# Shaping a minibinder against a Mucoraceae glutathione transferase

The target is a glutathione transferase from the fungal family Mucoraceae, or possibly one domain of it.

Target sequence: MFPKVTLHYFLVPGKRTTIARGENVKLLLVDAGIEHEYVRHRLDKENWPITKKALEDSGYYAATLPYVEIEGKKYGQTVPIMRYICKKLGKYMAKNDEDEQYLDALSDISYDWHKKINLTYFASAEVRKAHETTEMVKYLSLFEKVYSDREGPYILGEEITYTDFLIYHLIDDEEQTKKLDAYPSLKKFVETFEERSNIKAYLPTLGQNKHL

The starting minibinder, 66 residues long: SSEELAEEYAAITLYNFMKDNGIYDINDVITKLYIDEDNIDEDVEIYTLYVYDLDGELLLKLPIEV

Structure prediction before any mutation:
């Protein structure tokens, strides 16, 4: 049985989406059935900055959110956390070096996509209006090709890997999970992902955090 | 980074704010995210998200201390 995980992330006010990258750790913990608690930090000087300073004073330089505690040890950075947990589980990983490098590369590309989504909120009106017909279409088209390469529903085929969580998260952040008729491989992936028993139970709870 | 954390928090807060206030087109608001250069504590970075309507009325001011 996997040890209990303490997930540290910021307080997400009125959450209705999975837009924040650290929620990928939550999705993994849920799907894997890992016992966990979720510690939410306020981003004000009486909360996170105090914890950040304590982490950095203990030698954990450039401390940020999310991080996890597992058996008294702290691990940072969303994708590295996910890969560490998956490796310890012996699940959600590629089974050869070539496929593992492929997943790593796609994870980096997914980070680029996430950055574009976030930056749209602070961009000019011209860039914001163009997002849905430029950057979003670019990434949805790219990942449609990725998901069409194997006999799905996941990137590497029948077995889900950590990168699939990242792509689901981004499709949900673009509000496209129900608008994929032009992307049949992604549509199959999203429908299958959402029907995973623990995910299916979890998704309706999003948006029930009224104040945190 | 602290900047990336602040940007991510600001983005999701703006998204939720818009939905909660019936604003469905981001182009109906003007957003600004600034770092506070008047650093009282060198270990704490302060970013502030400002959201205005198109008439210039302030809708949201959110300090983010990282």
């Amino acid at each position: 049985m996997f040890p209990k995980v303490t997930l540290h992330y910021f307080l997400v006010p009125g959450k209705r989406t999975t837009i924040a990258r650290g929620e990928n750790v939550k999705l993994l913990l849920v799907d894997a059935g890992i016992e966990h608690e979720y510690v939410r930090h306020r981003l004000d000087k009486e909360n996170w900055p105090i914890t950040k300073k304590a982490l950095e004073d203990s030698g954990y330089y450039a401390a940020t959110l999310p991080y996890v505690e597992i058996e008294g040890k702290k691990y940072g950075q969303t994708v590295p956390i996910m890969r560490y947990i998956c490796k310890k589980l012996g699940k959600y990983m590629a089974k050869n070096d070539e496929d593992e490098q492929y997943l790593d590369a796609l994870s980096d590309i997914s980070y680029d996509w996430h950055k574009k989504i976030n930056l749209t909120y602070f961009a000019s009106a011209e860039v914001r209006k163009a997002h849905e017909t430029t950057e979003m279409v670019k990434y949805l088209s790219l990942f449609e090709k990725v998901y069409s390469d194997r006999e799905g529903p996941y990137i590497l085929g029948e077995e889900i890997t950590y990168t699939d969580f990242l792509i689901y998260h981004l499709i949900d952040d673009e509000e496209q999970t129900k608008k994929l008729d032009a992307y049949p491989s992604l549509k199959k992936f999203v429908e299958t992902f959402e029907e995973r028993s623990n995910i299916k139970a979890y998704l309706p709870t999003l948006g029930q955090n009224k104040h945190l | 980074s602290s900047e990336e954390l602040a940007e991510e928090y600001a983005a999701i807060t703006l998204y939720n704010f818009m939905k909660d206030n019936g604003i469905y087109d981001i182009n109906d608001v003007i957003t600004k995210l600034y770092i506070d250069e008047d650093n009282i504590d060198e270990d704490v970075e302060i970013y502030t998200l400002y959201v205005y309507d198109l008439d210039g009325e302030l809708l949201l001011k959110l300090p983010i201390e990282v």

The site includes a helical face bearing the target's Lys115, Asn118, Tyr121, Phe122 and Arg128, a strand bearing Tyr9 and Phe10, and loops around Pro13 and Leu43. The binder meets it with its first helix, supported by loops and a strand. All structures and outcomes here are computed predictions, and none comes from an experiment.

Each candidate is made from, and compared with, the best design so far, called the template. Mutations always refer to the binder.

## The first helix and its surroundings

Q: What does Glu7Tyr/Tyr9Ile/Ala11Tyr, all in the first helix, do?

A: It is predicted to destabilize the complex severely, and no reliable pose emerges. In the template, binder Glu7 pairs with target Lys115, binder Tyr9 rests on target Phe10 and Leu43, and binder Ala11 sits against target Asn118, Tyr121 and Phe122. Tyrosine may be too bulky for that last spot, though any of the three mutations could be responsible.

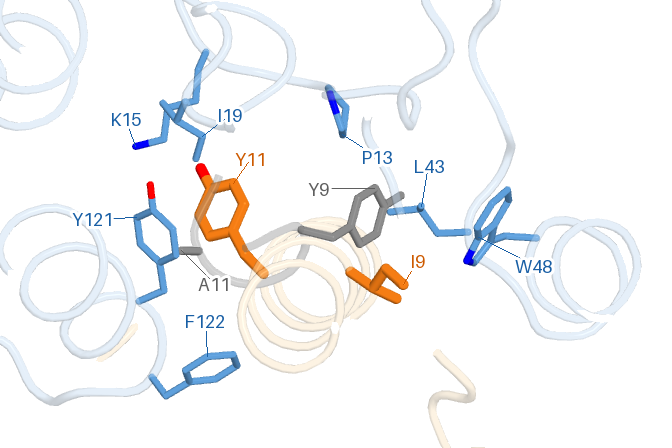
Ala11Tyr and Tyr9Ile near target Leu43, Trp48, Tyr121 and Phe122, with old side chains gray, new ones orange and target residues blue. Throughout, dashed lines are the polar contacts of just the one model drawn; some don't hold up in repeat predictions, and the text doesn't count them.

Q: How does Glu7Ile/Tyr15Ile/Ile26Leu fare?

A: It is predicted to improve binding and becomes the template. Position 7 trades its salt bridge for packing against target Asn118. Position 15 gives up a hydrogen bond to target Glu175 and nestles among Ile19, Tyr121 and Leu212, while loop position 26 keeps its partners. Nonpolar packing may outweigh the lost polar links, but no mutation is isolated.

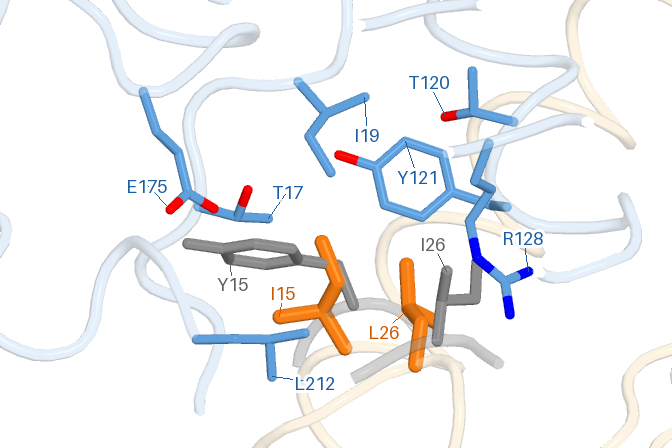
Tyr15Ile and Ile26Leu with target Ile19, Tyr121, Arg128, Glu175 and Leu212.

Q: What follows from Ala11Val/Asn16Gln?

A: The pair is predicted to stabilize the complex and is carried forward. Binder Val11 reaches target Asn118 as well as Tyr121 and Phe122, while binder Gln16 still lies against target Lys15. Valine plausibly fills space that alanine leaves empty, although glutamine may contribute too.

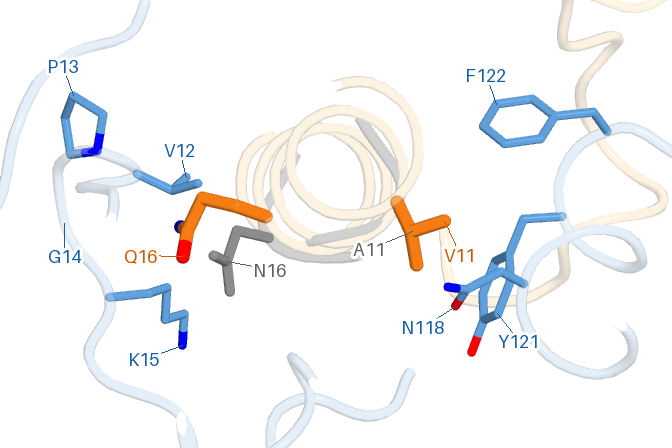
Ala11Val and Asn16Gln with target Lys15, Asn118, Tyr121 and Phe122.

Q: What about Glu8Phe/Val44Ala, in the helix and a loop?

A: Binding is predicted to be greatly impaired, with no dependable placement of the binder. The template's Glu8 hydrogen-bonds to target Tyr9, His114 and the backbone of Arg21, which a phenylalanine side chain cannot do. That is a likely cause, though shortening binder Val44 may also cost its contact with target Pro49.

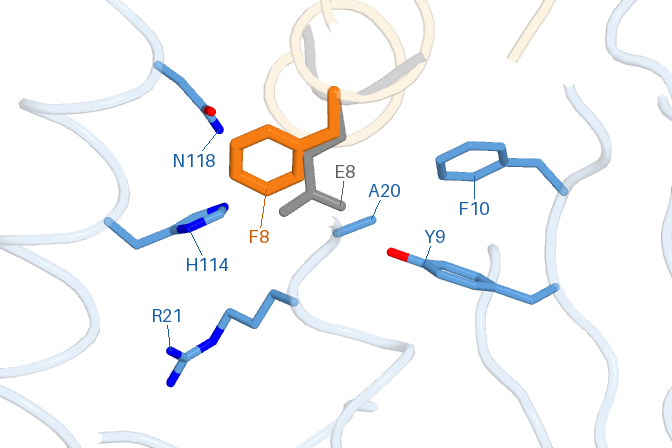
Glu8Phe laid onto the earlier pose, among target Tyr9, Phe10, Arg21 and His114.

## The binder's loops and the target's tail

Q: How does the complex respond to Glu4Gln/Asp43Glu/Glu65Lys?

A: It is predicted to be strongly destabilized. Position 4 switches its hydrogen bond from target Tyr111 to His114. In the binder's loops, position 43 loses its links to target Lys52 and Lys53, and position 65 leaves target Leu43, Asp44 and Lys45. Releasing both loop contacts may account for the result.

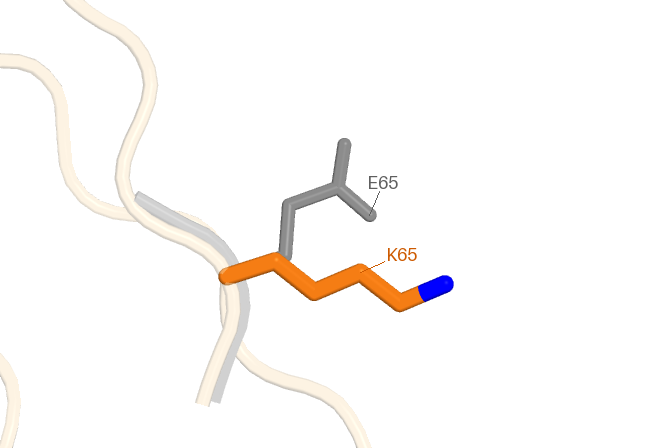
Glu65Lys, with the earlier binder laid onto the new pose.

Q: What is the effect of Gln16Leu/Leu26Ile/Ile30Thr?

A: Predicted binding is essentially unchanged, so the template stays. Position 16 moves from target Lys15 to Val12, position 26 keeps only its packing against target Arg128, and strand position 30 has no lasting contact either way. The changes may be minor or may offset one another.

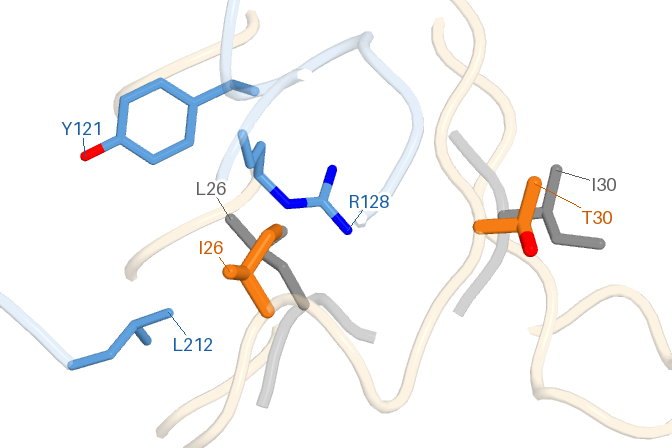
Leu26Ile and Ile30Thr with target Tyr121, Arg128 and Leu212.

Q: What happens with the loop pair Leu26Gly/Asn27Val?

A: It is predicted to impair binding. Glycine gives up leucine's contacts with target Tyr121, Arg128 and Leu212, and valine cannot reproduce asparagine's hydrogen bond to that arginine. Glycine's flexibility may loosen the loop further.

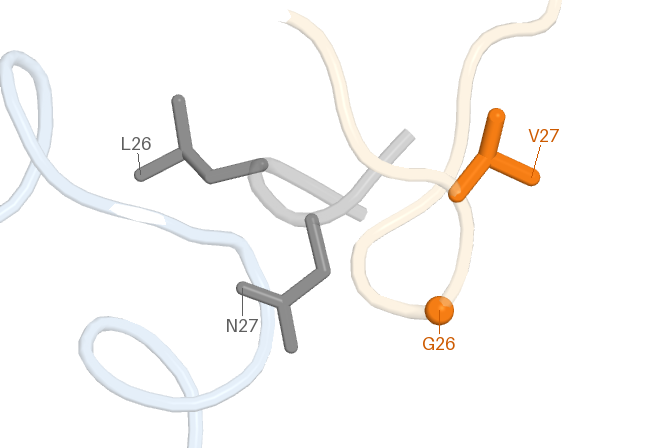
Leu26Gly and Asn27Val, with the earlier binder laid onto the new pose.

Q: Where does Ile15Ala/Ile64Met/Val66Ile lead?

A: It is predicted to destabilize the complex markedly. Position 15 loses target Tyr121 and Lys210, retaining only Leu212. At the binder's end, Met64 merely grazes target Leu43, and position 66 loses its backbone hydrogen bond to target Lys52. Losses in two separate regions probably add up.

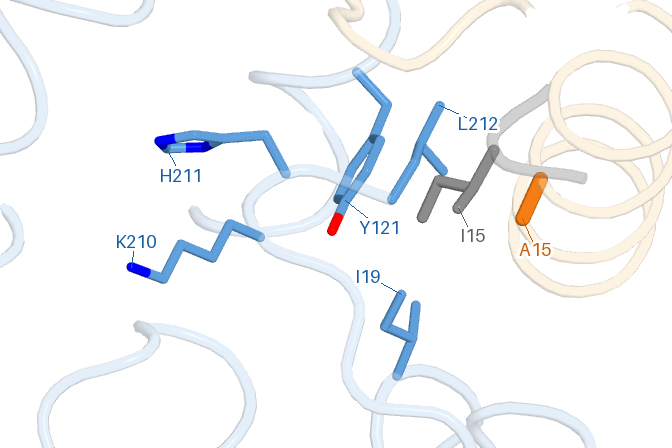
Ile15Ala with target Ile19, Tyr121, Lys210 and Leu212.

Q: What comes of Gln16Asn/Lys19Glu/Leu26Ile?

A: The combination is predicted to destabilize the complex. Binder Lys19, in the first helix, hydrogen-bonds to the backbone of target Asn209 and His211 and leans on Leu212, whereas glutamate makes no lasting contact. Binder Asn16 exchanges target Lys15 for a hydrogen bond to the Pro13 backbone, and binder Ile26 lets go of target Tyr121 and Leu212. A looser hold on the target's tail may contribute, but the three effects cannot be separated.

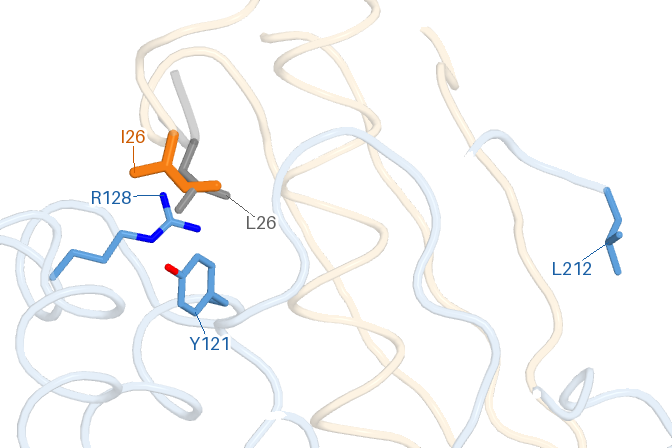
Leu26Ile beside target Tyr121, Arg128 and Leu212.

Q: And Ile15Ala/Asp43Glu?

A: This candidate is predicted to impair binding. Binder Ala15 only brushes target Leu212, and position 43 loses its salt bridge to target Lys53 despite keeping its charge. Both mutations also appear in earlier setbacks, suggesting that side-chain length matters at one or both sites.

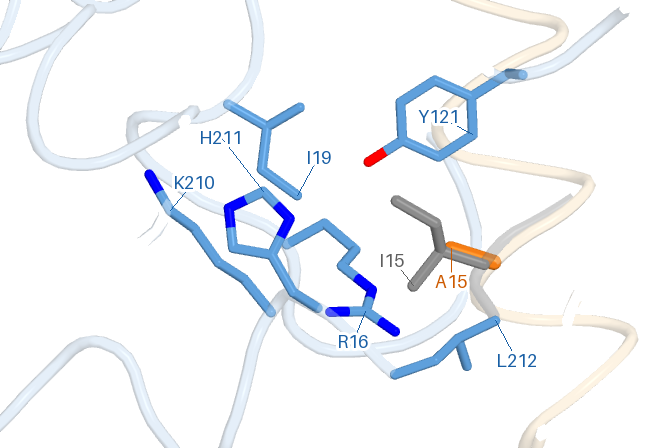
Ile15Ala beside target Arg16, Tyr121, His211 and Leu212.

Q: What does Met18Leu/Leu33Ala, in the first helix and first strand, bring?

A: It is predicted to destabilize the complex severely, leaving the binder's position uncertain. In the template, binder Met18 lies against target Leu212 and binder Leu33 against target Phe122. Alanine is probably too short to cover that aromatic ring, and branched leucine may fit less easily than flexible methionine, but there is no trustworthy pose to check either idea.

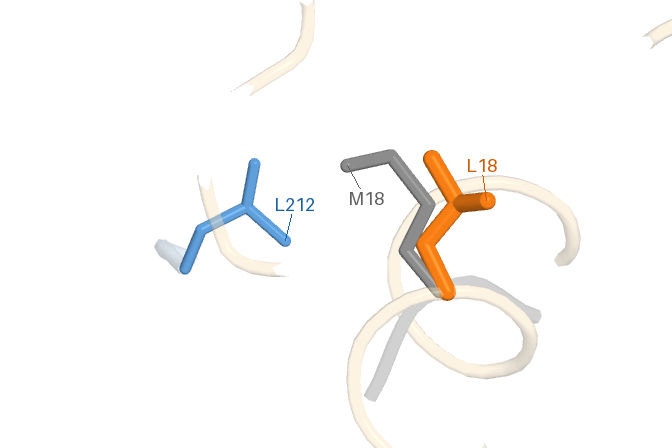
Met18Leu laid onto the earlier pose, next to target Leu212.

## The target's Pro13 loop and helical face

Q: How does Lys19Tyr/Leu62Thr turn out?

A: It is predicted to improve binding and becomes the template. Position 19 leaves the target's tail and settles against target Pro13 and Gly14, a surface that suits a flat aromatic ring. Position 62, in the third strand, has no lasting target contact before or after. The whole binder shifts: its Glu3 and Ile7 engage target Lys115, its Glu4 nears target Asp112, and its Leu5 leaves target Phe10, Leu43 and Leu65. Tyrosine is the more visible explanation, though threonine could act indirectly.

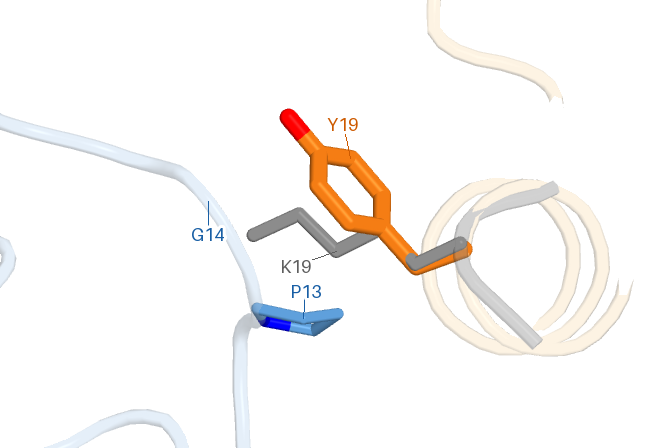
Lys19Tyr with target Pro13 and Gly14, the earlier binder laid onto the new pose.

Q: What results from Glu4Asp/Ala10Gly/Glu45Asp?

A: Predicted stability stays about level, and the template is kept. In the helix, position 4 swaps an unfavorable approach to target Asp112 for a salt bridge with Lys115, while position 10 loses most of its contact with target Phe122. Loop position 45 has no regular partner in either form. The better charge pairing may be canceled by glycine's poorer packing and its tendency to weaken helices.

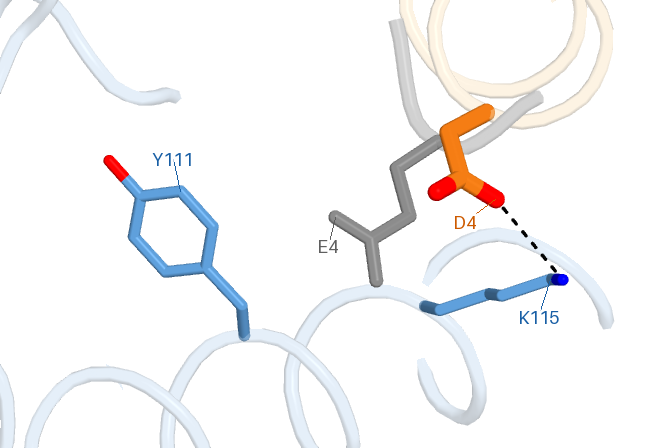
Glu4Asp with target Tyr111 and Lys115.

Q: How does Asn27Asp/Thr31Ala compare?

A: It is predicted to bind about as well as the template, which stays. Loop position 27 turns its hydrogen bond with target Arg128 into a salt bridge. Strand position 31 loses its hydrogen bond to the backbone of target Tyr121 but still rests on Phe122. The gain and loss may balance, or both may be small.

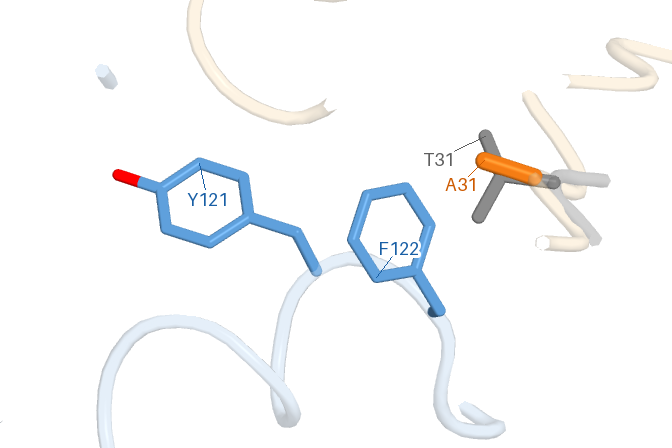
Thr31Ala with target Tyr121 and Phe122.

Q: What about Ala10Phe/Thr13Trp/Tyr19Leu, along the first helix?

A: It is predicted to impair binding drastically, and no convincing pose is found. The template's Ala10 sits against target Phe122 and its Thr13 skims target Leu43, so large rings at these positions may crowd the helix out of its site. Leucine also removes the ring that covers target Pro13 and Gly14. Any of these could contribute.

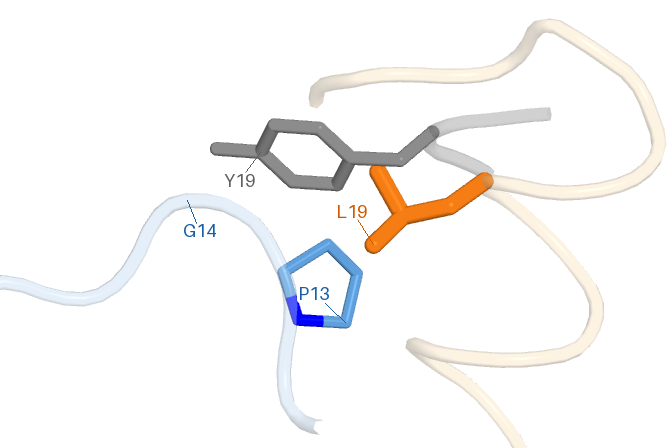
Tyr19Leu laid onto the earlier pose, near target Pro13 and Gly14.

Q: What is the outcome of Val11Ile/Ile15Phe/Thr31Ala?

A: It is predicted to destabilize the complex. Binder Ile11 keeps valine's partners and adds target Ile19, binder Phe15 retains target Tyr121 but loses Pro13, and position 31 again loses its hydrogen bond. Binder Glu8 gives up its bond to target Tyr9 while gaining a salt bridge with Arg21. Since Thr31Ala is tolerated alongside Asn27Asp, the larger helix residues are the likelier cause, perhaps by nudging the helix out of place.

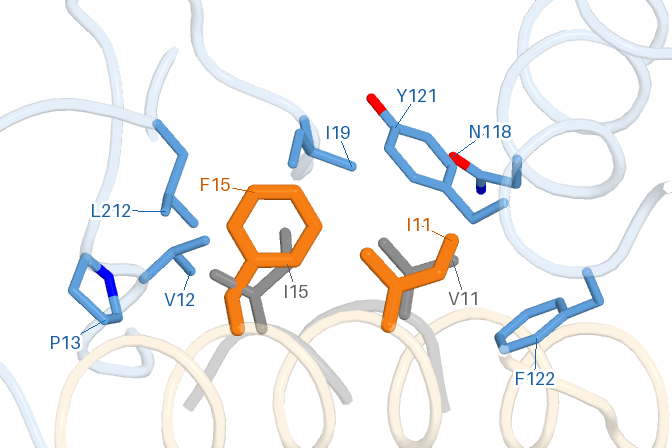
Val11Ile and Ile15Phe among target Pro13, Ile19, Asn118, Tyr121 and Phe122.

Q: Where does Glu4Asp/Thr31Ala leave things?

A: Predicted binding hardly changes, so neither mutation is adopted. Binder Asp4 again pairs with target Lys115, which loses its contact with binder Ile7. Binder Ala31 stays on target Phe122 without bonding to Tyr121. This second neutral result suggests that the threonine's hydrogen bond is dispensable, though a new salt bridge could be compensating each time.

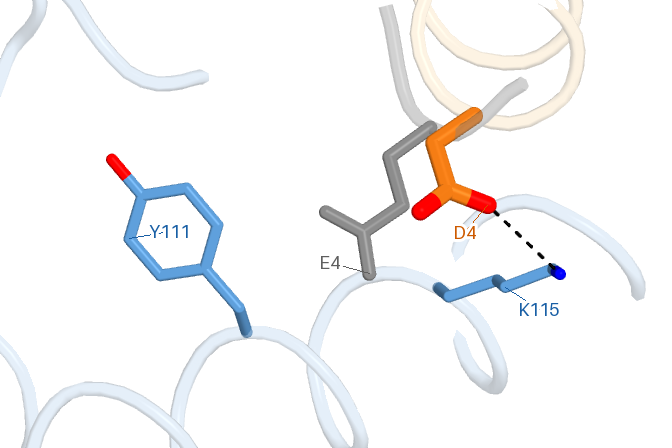
Glu4Asp near target Tyr111 and Lys115.

Q: What does Leu5Arg/Asn27Asp do?

A: It is predicted to destabilize the complex greatly, with no reliable pose. In the template, helix residue Leu5 only brushes target Thr64 and Gln77, and binder Asn27 hydrogen-bonds to target Arg128. Asn27Asp is tolerated in an earlier candidate, which points to the arginine. Leucine's faint contacts do not explain so large an effect, but a long, charged side chain may be hard to accommodate there.

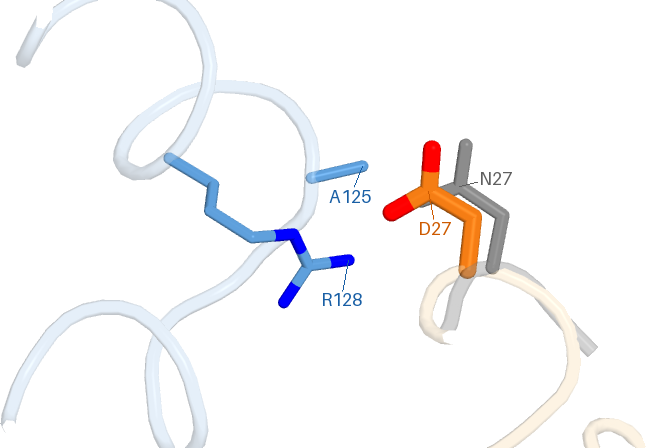
Asn27Asp laid onto the earlier pose, beside target Ala125 and Arg128.

## The interface as a whole

The best design is the template that emerges from Lys19Tyr/Leu62Thr. It carries Glu7Ile/Ala11Val/Tyr15Ile/Asn16Gln/Lys19Tyr/Ile26Leu/Leu62Thr and is predicted to bind far better than the starting design, with a confidently modelled interface.

Final sequence: SSEELAIEYAVITLIQFMYDNGIYDLNDVITKLYIDEDNIDEDVEIYTLYVYDLDGELLLKTPIEV

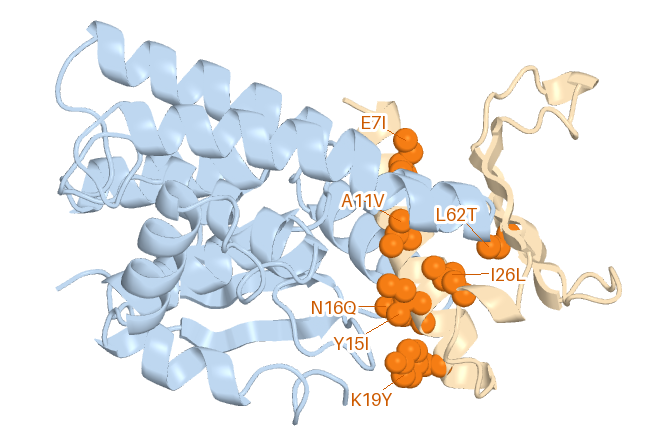
The whole final complex, with the target pale blue, the binder pale orange and side chains that differ from the start as orange spheres.

The predictions favor a first helix that presents small to medium nonpolar side chains to the target's helical face. Binder Ile7, Ala10, Val11, Leu14 and Ile15 cover the area around target Asn118, Tyr121 and Phe122, helped by binder Leu26, Leu33 and Leu49. On the helix's other flank, binder Tyr9 and Ile12 rest on target Phe10 and Leu43, and an aromatic ring at position 19 lies against target Pro13 and Gly14.

They also favor a few well-placed polar groups. Binder Glu8 hydrogen-bonds to target Tyr9 and the Arg21 backbone, binder Gln16 to the backbone of target Leu11, His41 and Leu43, and binder Asn27 to target Arg128. Binder Glu3 and Asp20 pair with target Lys115 and Arg42, respectively, whereas candidates that add salt bridges at positions 4 or 27 show no net predicted gain.

Because mutations always come in groups, what to avoid is an inference. The predictions lean against large rings at binder positions 8, 10, 11, 13 and 15, against arginine at 5, against trimming 15, 26 or 33 to alanine or glycine, and against disturbing the loop contacts at position 43 and the binder's C-terminal end.